# Minibinder replacements at the surface of a SixA phosphatase

The target was SixA, a putative phosphohistidine phosphatase from Cyclobacteriaceae. The site was a surface of loops and short helical stretches, mostly toward its C-terminus.

Target sequence: MLYILRHGEAEMAFGAANDFNRSLTNRGIAQLERLVKILNQNMEHFDLILSSSAVRTEMTTQIVEKNANSKVEFKKELYEARPEKIMDLLLAVDDEVKSLLVIGHNPGVSTLTSTITGEPFINLNPGMLAKIELEVDSWKLLGQNTGNLLEILQ

Starting minibinder, 68 residues: MEFEIGGDEPTVFYVVAPVSEEEKERVAKEAREEARKIREELGLPNLDFVLLEKKENGKPVPIDSQRI

The two are predicted to dock like this:
């Protein structure tokens, strides 16, 4: 099972040097708290969380992994990554991982969702989670049209 | 060709007619260069760029996507 999450709404940056350090807004935190309630109601669990290391994705990760016994890895490579880079990281995931959450940035996470599911372009809003059922048995086989979009949670 | 710019993460969307695999990189490179000009004209430190191919069934699919 693959889950792709765009971080919650973040404050505006004043220049490129401050983008990495943009924090979530109060609305961003509320978006993610609502998402966590849905995840708990559905009993969703993650073996591994891969997150960008930006402040807004770190904060998103902390909210989402609350009360979860998930392994968390922060990857600078996921900061504003192109969809191809995100895919390369997914292809390297150990097959012991059965449920993976990826927390990242647009446009990479939205394009990745469309590529894997074969759906028309899906533009993920802040705090939106795509739940994808994989049609392959190994992360190294992940690619175009290798997953089914089950839900978009917000 | 369509543009959507707004919010805390400004984005430009380019929609093109179907493109052969051989032409995809050239078309993407040209569209990115136009998007960079828009970023510069607007004084933005970065701009999210998405290039979509409109398939014969009307469904847009991404062929290039990055922050510039």
């Amino acid at each position: 099972m693959l889950y792709i999450l765009r971080h919650g709404e973040a404050e505006m940056a004043f220049g490129a040097a401050n983008d990495f350090n943009r924090s979530l807004t109060n609305r961003g935190i509320a978006q993610l708290e609502r998402l966590v309630k849905i995840l708990n109601q559905n009993m969703e669990h993650f073996d591994l969380i891969l997150s960008s290391s930006a402040v807004r994705t770190e904060m998103t990760t902390q909210i989402v992994e609350k009360n979860a016994n998930s392994k968390v890895e922060f990857k600078k490579e996921l900061y504003e990554a192109r969809p191809e880079k995100i895919m390369d990281l997914l292809l390297a995931v150990d097959d012991e991982v059965k449920s993976l959450l990826v927390i990242g940035h647009n446009p990479g996470v939205s394009t990745l969702t469309s590529t894997i599911t074969g759906e028309p372009f899906i533009n993920l809003n802040p705090g939106m989670l795509a739940k994808i059922e994989l049609e392959v048995d190994s992360w190294k086989l992940l690619g175009q049209n290798t997953g089914n979009l089950l839900e978009i949670l917000q | 060709m369509e543009f959507e710019i707004g919010g805390d993460e400004p984005t430009v969307f380019y929609v093109v007619a179907p493109v052969s695999e051989e032409e995809k990189e050239r078309v993407a490179k040209e569209a990115r260069e136009e998007a960079r000009k828009i970023r510069e004209e607007l004084g933005l430190p970065n701009l999210d760029f998405v290039l979509l191919e409109k398939k014969e069934n009307g469904k847009p699919v991404p062929i290039d996507s990055q922050r510039i």

Nothing here was measured: all structures and outcomes came from computational prediction. Each variant was made from, and compared with, the best design so far, called the reference.

## Strands 3 and 4 and the loop between them

P62L was predicted to be deleterious. In the starting design, binder Pro62 on strand 4 had rested against target Thr111 and Phe121, whereas the leucine variant could not be placed reliably. Proline's compact ring or its restraint on the backbone may have mattered, and the starting design remained the reference.

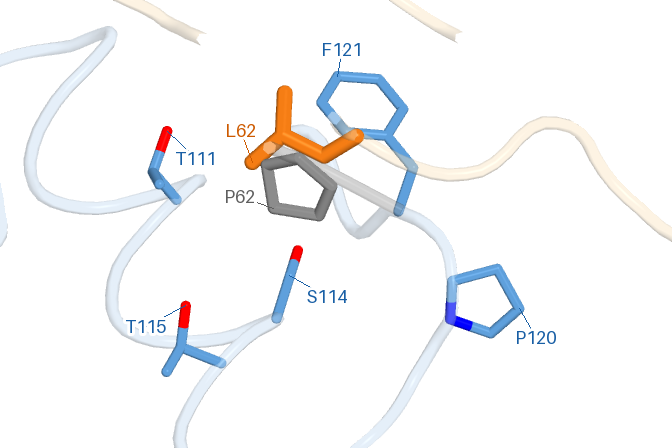
P62L near target Thr111 and Phe121, with the old side chain gray, the new one orange and target residues blue, as in all close-ups. Throughout, dashed lines are the polar contacts of just the one model drawn; the discussion ignores those that don't recur across predictions.

With D48S+K59W, predicted affinity fell. Binder Asp48 on strand 3 had leaned on target Pro107, and Lys59, in a loop, on target Pro120. The variant had no well-defined binding mode, and because one side chain shrank while the other grew, neither could be singled out.

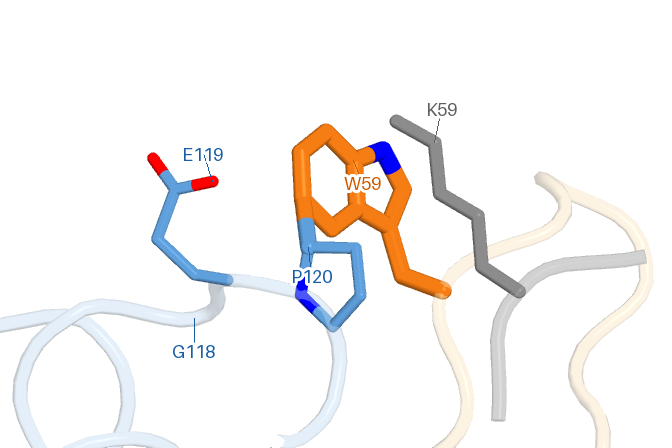
K59W beside target Gly118, Glu119 and Pro120.

L52F was predicted to bind far more tightly and became the reference. Binder Leu52 on strand 3 had reached only target Phe121, while phenylalanine also covered Ser114 and Pro120. Binder Pro60 gained packing against Phe121, and Pro62 against Thr115. A broad aromatic ring plausibly suited this patch, since it can lie against both proline and phenylalanine rings.

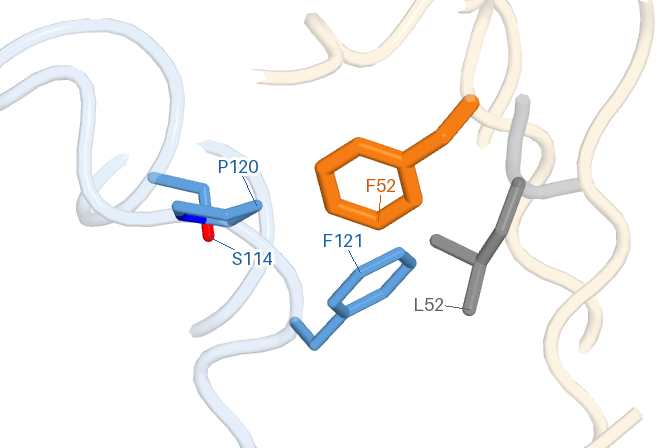
L52F with target Ser114, Pro120 and Phe121.

The modelled interface deteriorated sharply with R67V. Binder Arg67, on strand 4, had formed a salt bridge with target Glu80 and a hydrogen bond to the backbone of Asn106, despite lying near the positive target residues Arg22 and Arg56. Valine can make neither side-chain interaction, which may explain why its complex was left uncertain.

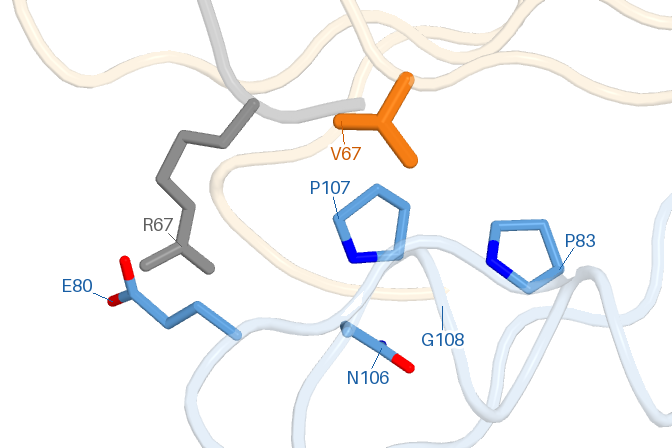
R67V superimposed on the reference pose, near target Glu80, Asn106 and Pro107.

P62Y gave a much poorer predicted binder. Binder Pro62 had been sitting against target Thr111 and Thr115, and with tyrosine no dependable arrangement emerged. As with leucine, a larger side chain had displaced a rigid ring, so either crowding or a loosened backbone could have been responsible.

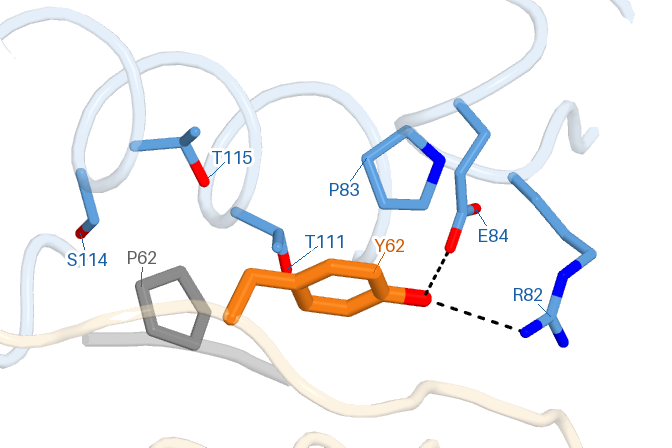
P62Y near target Thr111, Ser114 and Thr115.

F52E was predicted to be strongly deleterious. It exchanged the binder's ring over target Ser114, Pro120 and Phe121 for a carboxylate, and the binder's position became unclear. Glutamate offers less nonpolar surface and would probably be costly to strip of water here.

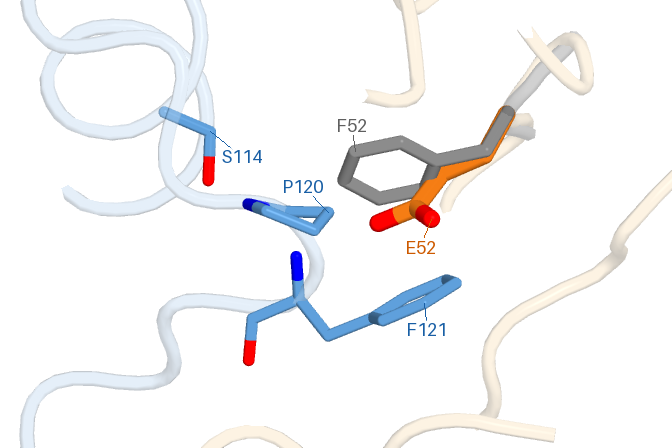
F52E overlaid on the reference pose, with target Ser114, Pro120 and Phe121.

## The N-terminal strands and the neighbouring Phe121 patch

E4N was predicted to be neutral and was not kept. Binder Glu4, on strand 1, had hydrogen-bonded to target Asn123, which the shorter asparagine only brushed. That bond apparently contributed little, as is common where water competes for polar groups.

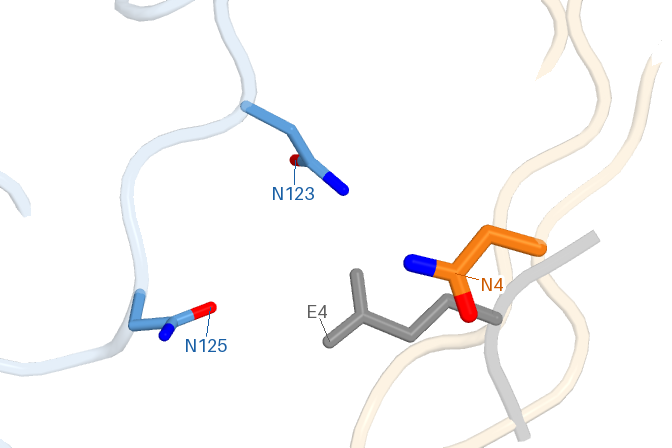
E4N beside target Asn123 and Asn125.

Predicted affinity rose with G6S+E9Q, which became the reference. Binder Gly6 on strand 1 had lacked any consistent contact, and serine just grazed target Asn123. On strand 2, binder Glu9 gave up salt bridges to target Arg6 and Arg22, leaving glutamine in faint contact with Arg6. Binder Arg67 was also no longer close to target Arg56, possibly easing repulsion. These contacts did not clearly explain the gain or divide it between the replacements.

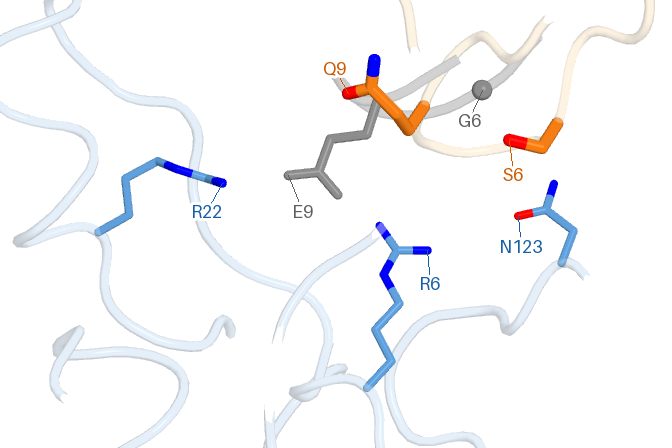
G6S+E9Q with target Arg6, Arg22 and Asn123.

N46P+F52L was predicted to bind much more weakly. Binder Asn46, in a loop, had no regular partner on the target, whereas Phe52 had spanned target Ser114, Pro120 and Phe121. No trustworthy complex was obtained. Losing the ring was the likelier cause, although this pair alone could not exclude backbone strain from proline.

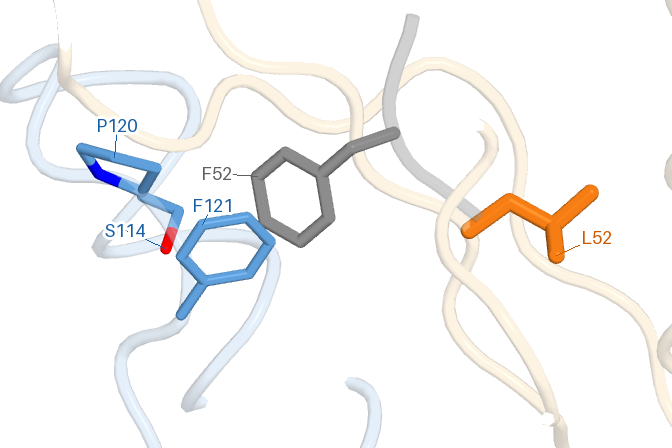
F52L placed on the reference pose, near target Ser114, Pro120 and Phe121.

S6N left predicted affinity about the same, so serine stayed. Where binder Ser6 had only grazed target Asn123, asparagine packed against Asn123 and Asn125 and hydrogen-bonded to both, as well as to target Arg6 and the backbone of Leu124. The richer network brought no clear advantage, perhaps because the new bonds merely replaced bonds to water.

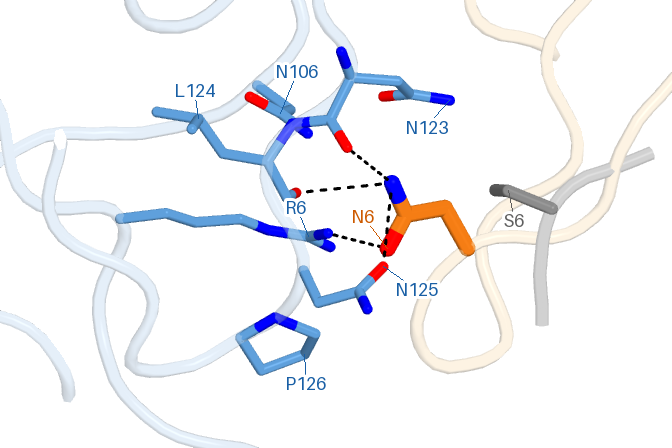
S6N among target Arg6, Asn123, Leu124 and Asn125.

D48E+P60F made the modelled interface deteriorate markedly. Binder Glu48 kept aspartate's contact with target Pro107 and added Asn106, while Phe60, in the loop, kept proline's contact with target Pro120 and added Phe121. However, binder Lys59 lost its salt bridge to target Glu119 and its packing on Pro120. Removing proline may have reshaped that loop, but neither replacement was tested alone.

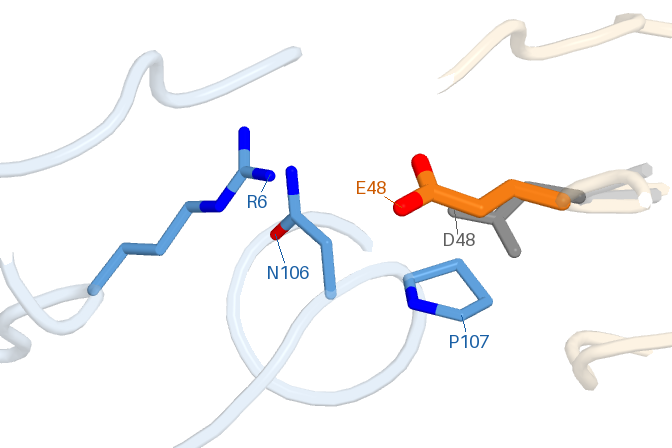
D48E beside target Arg6, Asn106 and Pro107.

F52L by itself was a far poorer predicted binder. Without the binder's ring across target Ser114, Pro120 and Phe121, the complex was again poorly defined. This replacement was therefore enough to account for the N46P+F52L result, and it suggested that the patch needed aromatic shape or size as well as hydrophobicity.

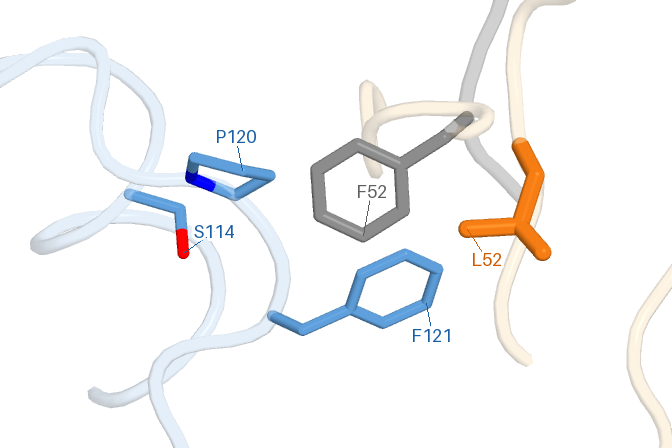
F52L with target Ser114, Pro120 and Phe121.

E2R was predicted to be beneficial and was carried forward. Binder Glu2, on strand 1, had made no lasting contact, but arginine packed against target Phe121. Its long chain and flat, positive guanidinium group suit an aromatic face, so a cation–π interaction was a reasonable inference.

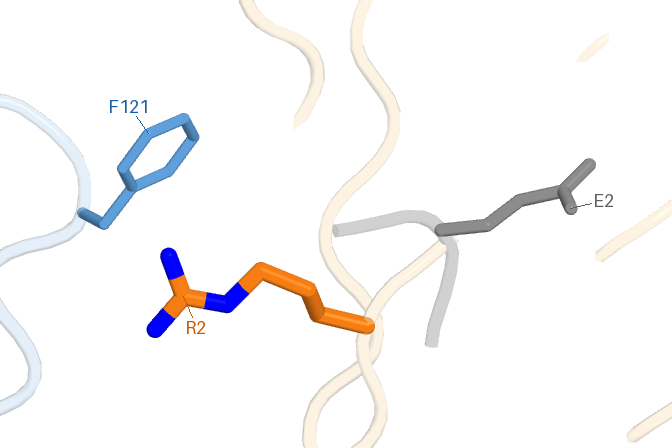
E2R next to target Phe121.

Predicted affinity fell steeply with S6P. In the current reference, binder Ser6 hydrogen-bonded to target Arg6 through both backbone and side chain, and also to Asn125 and the backbone of Leu124. The proline variant had no convincing placement. Proline lacks both a hydroxyl and a backbone NH, and may also have distorted the strand.

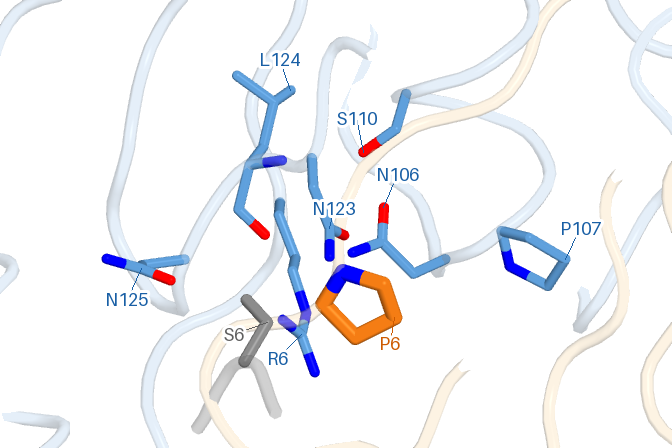
S6P superimposed on the reference pose, near target Arg6, Leu124 and Asn125.

## Around Pro107 and the flanks of the site

S65A was predicted to be neutral, leaving the reference unchanged. Binder Ser65, on strand 4, had packed against target Pro83 and Thr111 and hydrogen-bonded to the latter. Alanine lost that bond, kept the packing and added target Pro107, while binder Gln66 gained contact with target Arg82. The hydroxyl seemed dispensable, perhaps offset by the extra packing.

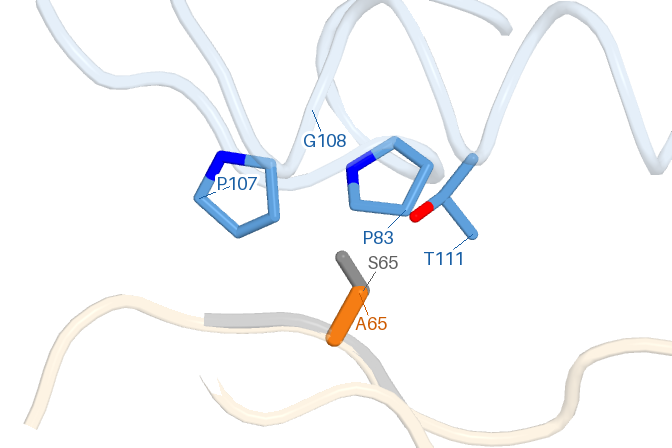
S65A among target Pro83, Pro107, Gly108 and Thr111.

D48W was predicted to bind far more weakly. Binder Asp48 had rested on target Pro107, and with tryptophan the binding mode became uncertain. The indole may have been too bulky, or aspartate's particular shape and charge may have mattered. The latter would also fit the serine and glutamate variants, though each carried a second replacement.

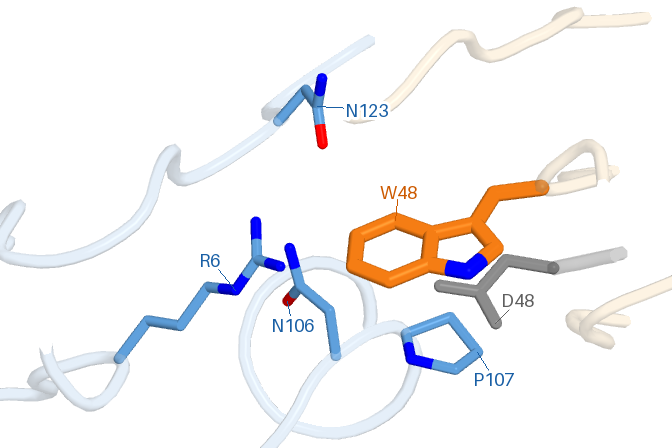
D48W near target Arg6, Asn106 and Pro107.

R2F proved strongly deleterious in the predictions. Binder Arg2 had lain against target Phe121, but the phenylalanine variant could not be positioned with confidence. Since glutamate had also done worse than arginine, positive charge or long reach seemed more useful here than a second aromatic ring.

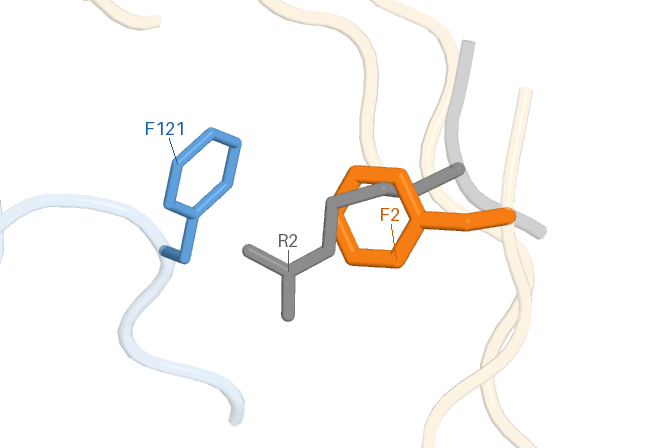
R2F next to target Phe121.

With S6G, the modelled interface deteriorated. Binder Ser6's hydrogen bonds to target Arg6, Leu124 and Asn125 disappeared, and glycine made no consistent contact. Binder Asp8 gained a salt bridge to target Arg6 and packing on Pro126, evidently without making up the loss. This supported a contribution from serine in the earlier G6S+E9Q pair.

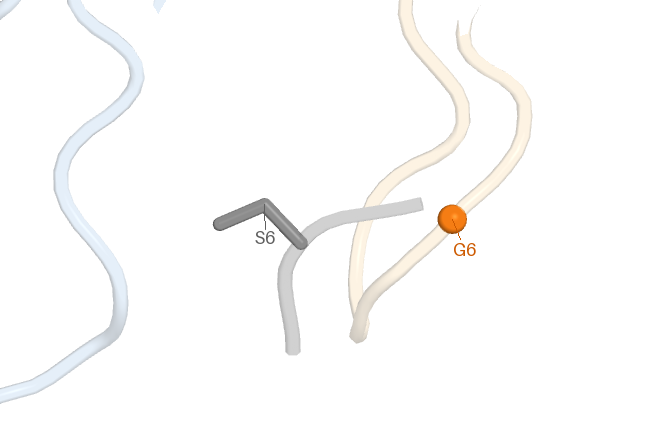
S6G with the earlier binder overlaid on the new pose and no target residue near enough to be drawn.

R67E lowered predicted affinity. The binder lost its salt bridge to target Glu80 and its hydrogen bond to the Asn106 backbone, and now held a negative charge near Glu80, although binder Gln66 gained contact with target Arg82. Losing arginine's interactions could explain both this and the valine result, but the contacts did not reveal why valine had fared worse.

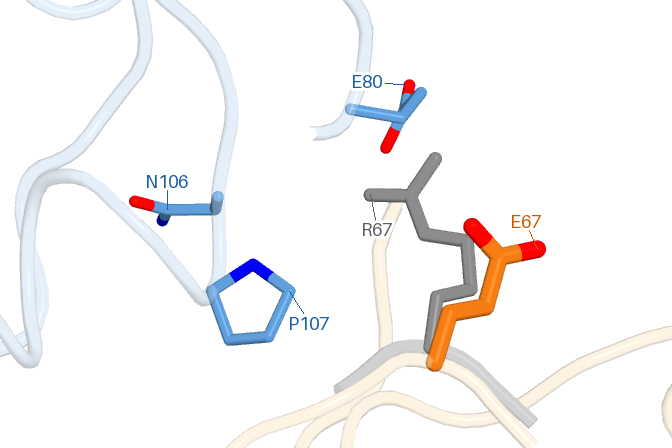
R67E beside target Glu80, Asn106 and Pro107.

## The interface as a whole

The best design carried E2R+G6S+E9Q+L52F. It was a far better predicted binder than the starting design, and its interface was modelled with confidence.

Final sequence: MRFEISGDQPTVFYVVAPVSEEEKERVAKEAREEARKIREELGLPNLDFVLFEKKENGKPVPIDSQRI

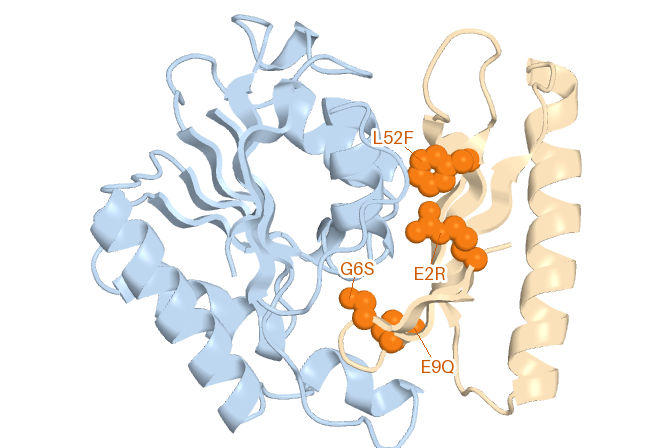
The final complex, with the target pale blue, the binder pale orange and side chains that differ from the start shown as orange spheres.

The predictions favored thorough coverage of target Pro120 and Phe121. Binder position 52 wanted phenylalanine over leucine or glutamate, and position 2 wanted arginine over glutamate or phenylalanine. Binder Phe13, Val15 and Pro60 completed the packing around Phe121, with Lys59 pairing with target Glu119 alongside.

Along the target's helical stretches, the predictions favored compact binder residues: proline at 62 against Thr111 and Thr115, serine or alanine at 65 against Pro83 and Thr111, and aspartate at 48 against Pro107. On the flanks, they favored arginine at binder position 67 for target Glu80, and a small polar residue, serine or asparagine, at position 6 for target Arg6, Leu124 and Asn125. Position 4 accepted either glutamate or asparagine.

The changes to avoid, by these predictions, were bulk at binder positions 48 and 62, proline or glycine at 6, and loss of Phe52, Arg2 or Arg67. The loop holding Lys59 and Pro60 also looked best left intact, although it was only altered together with position 48.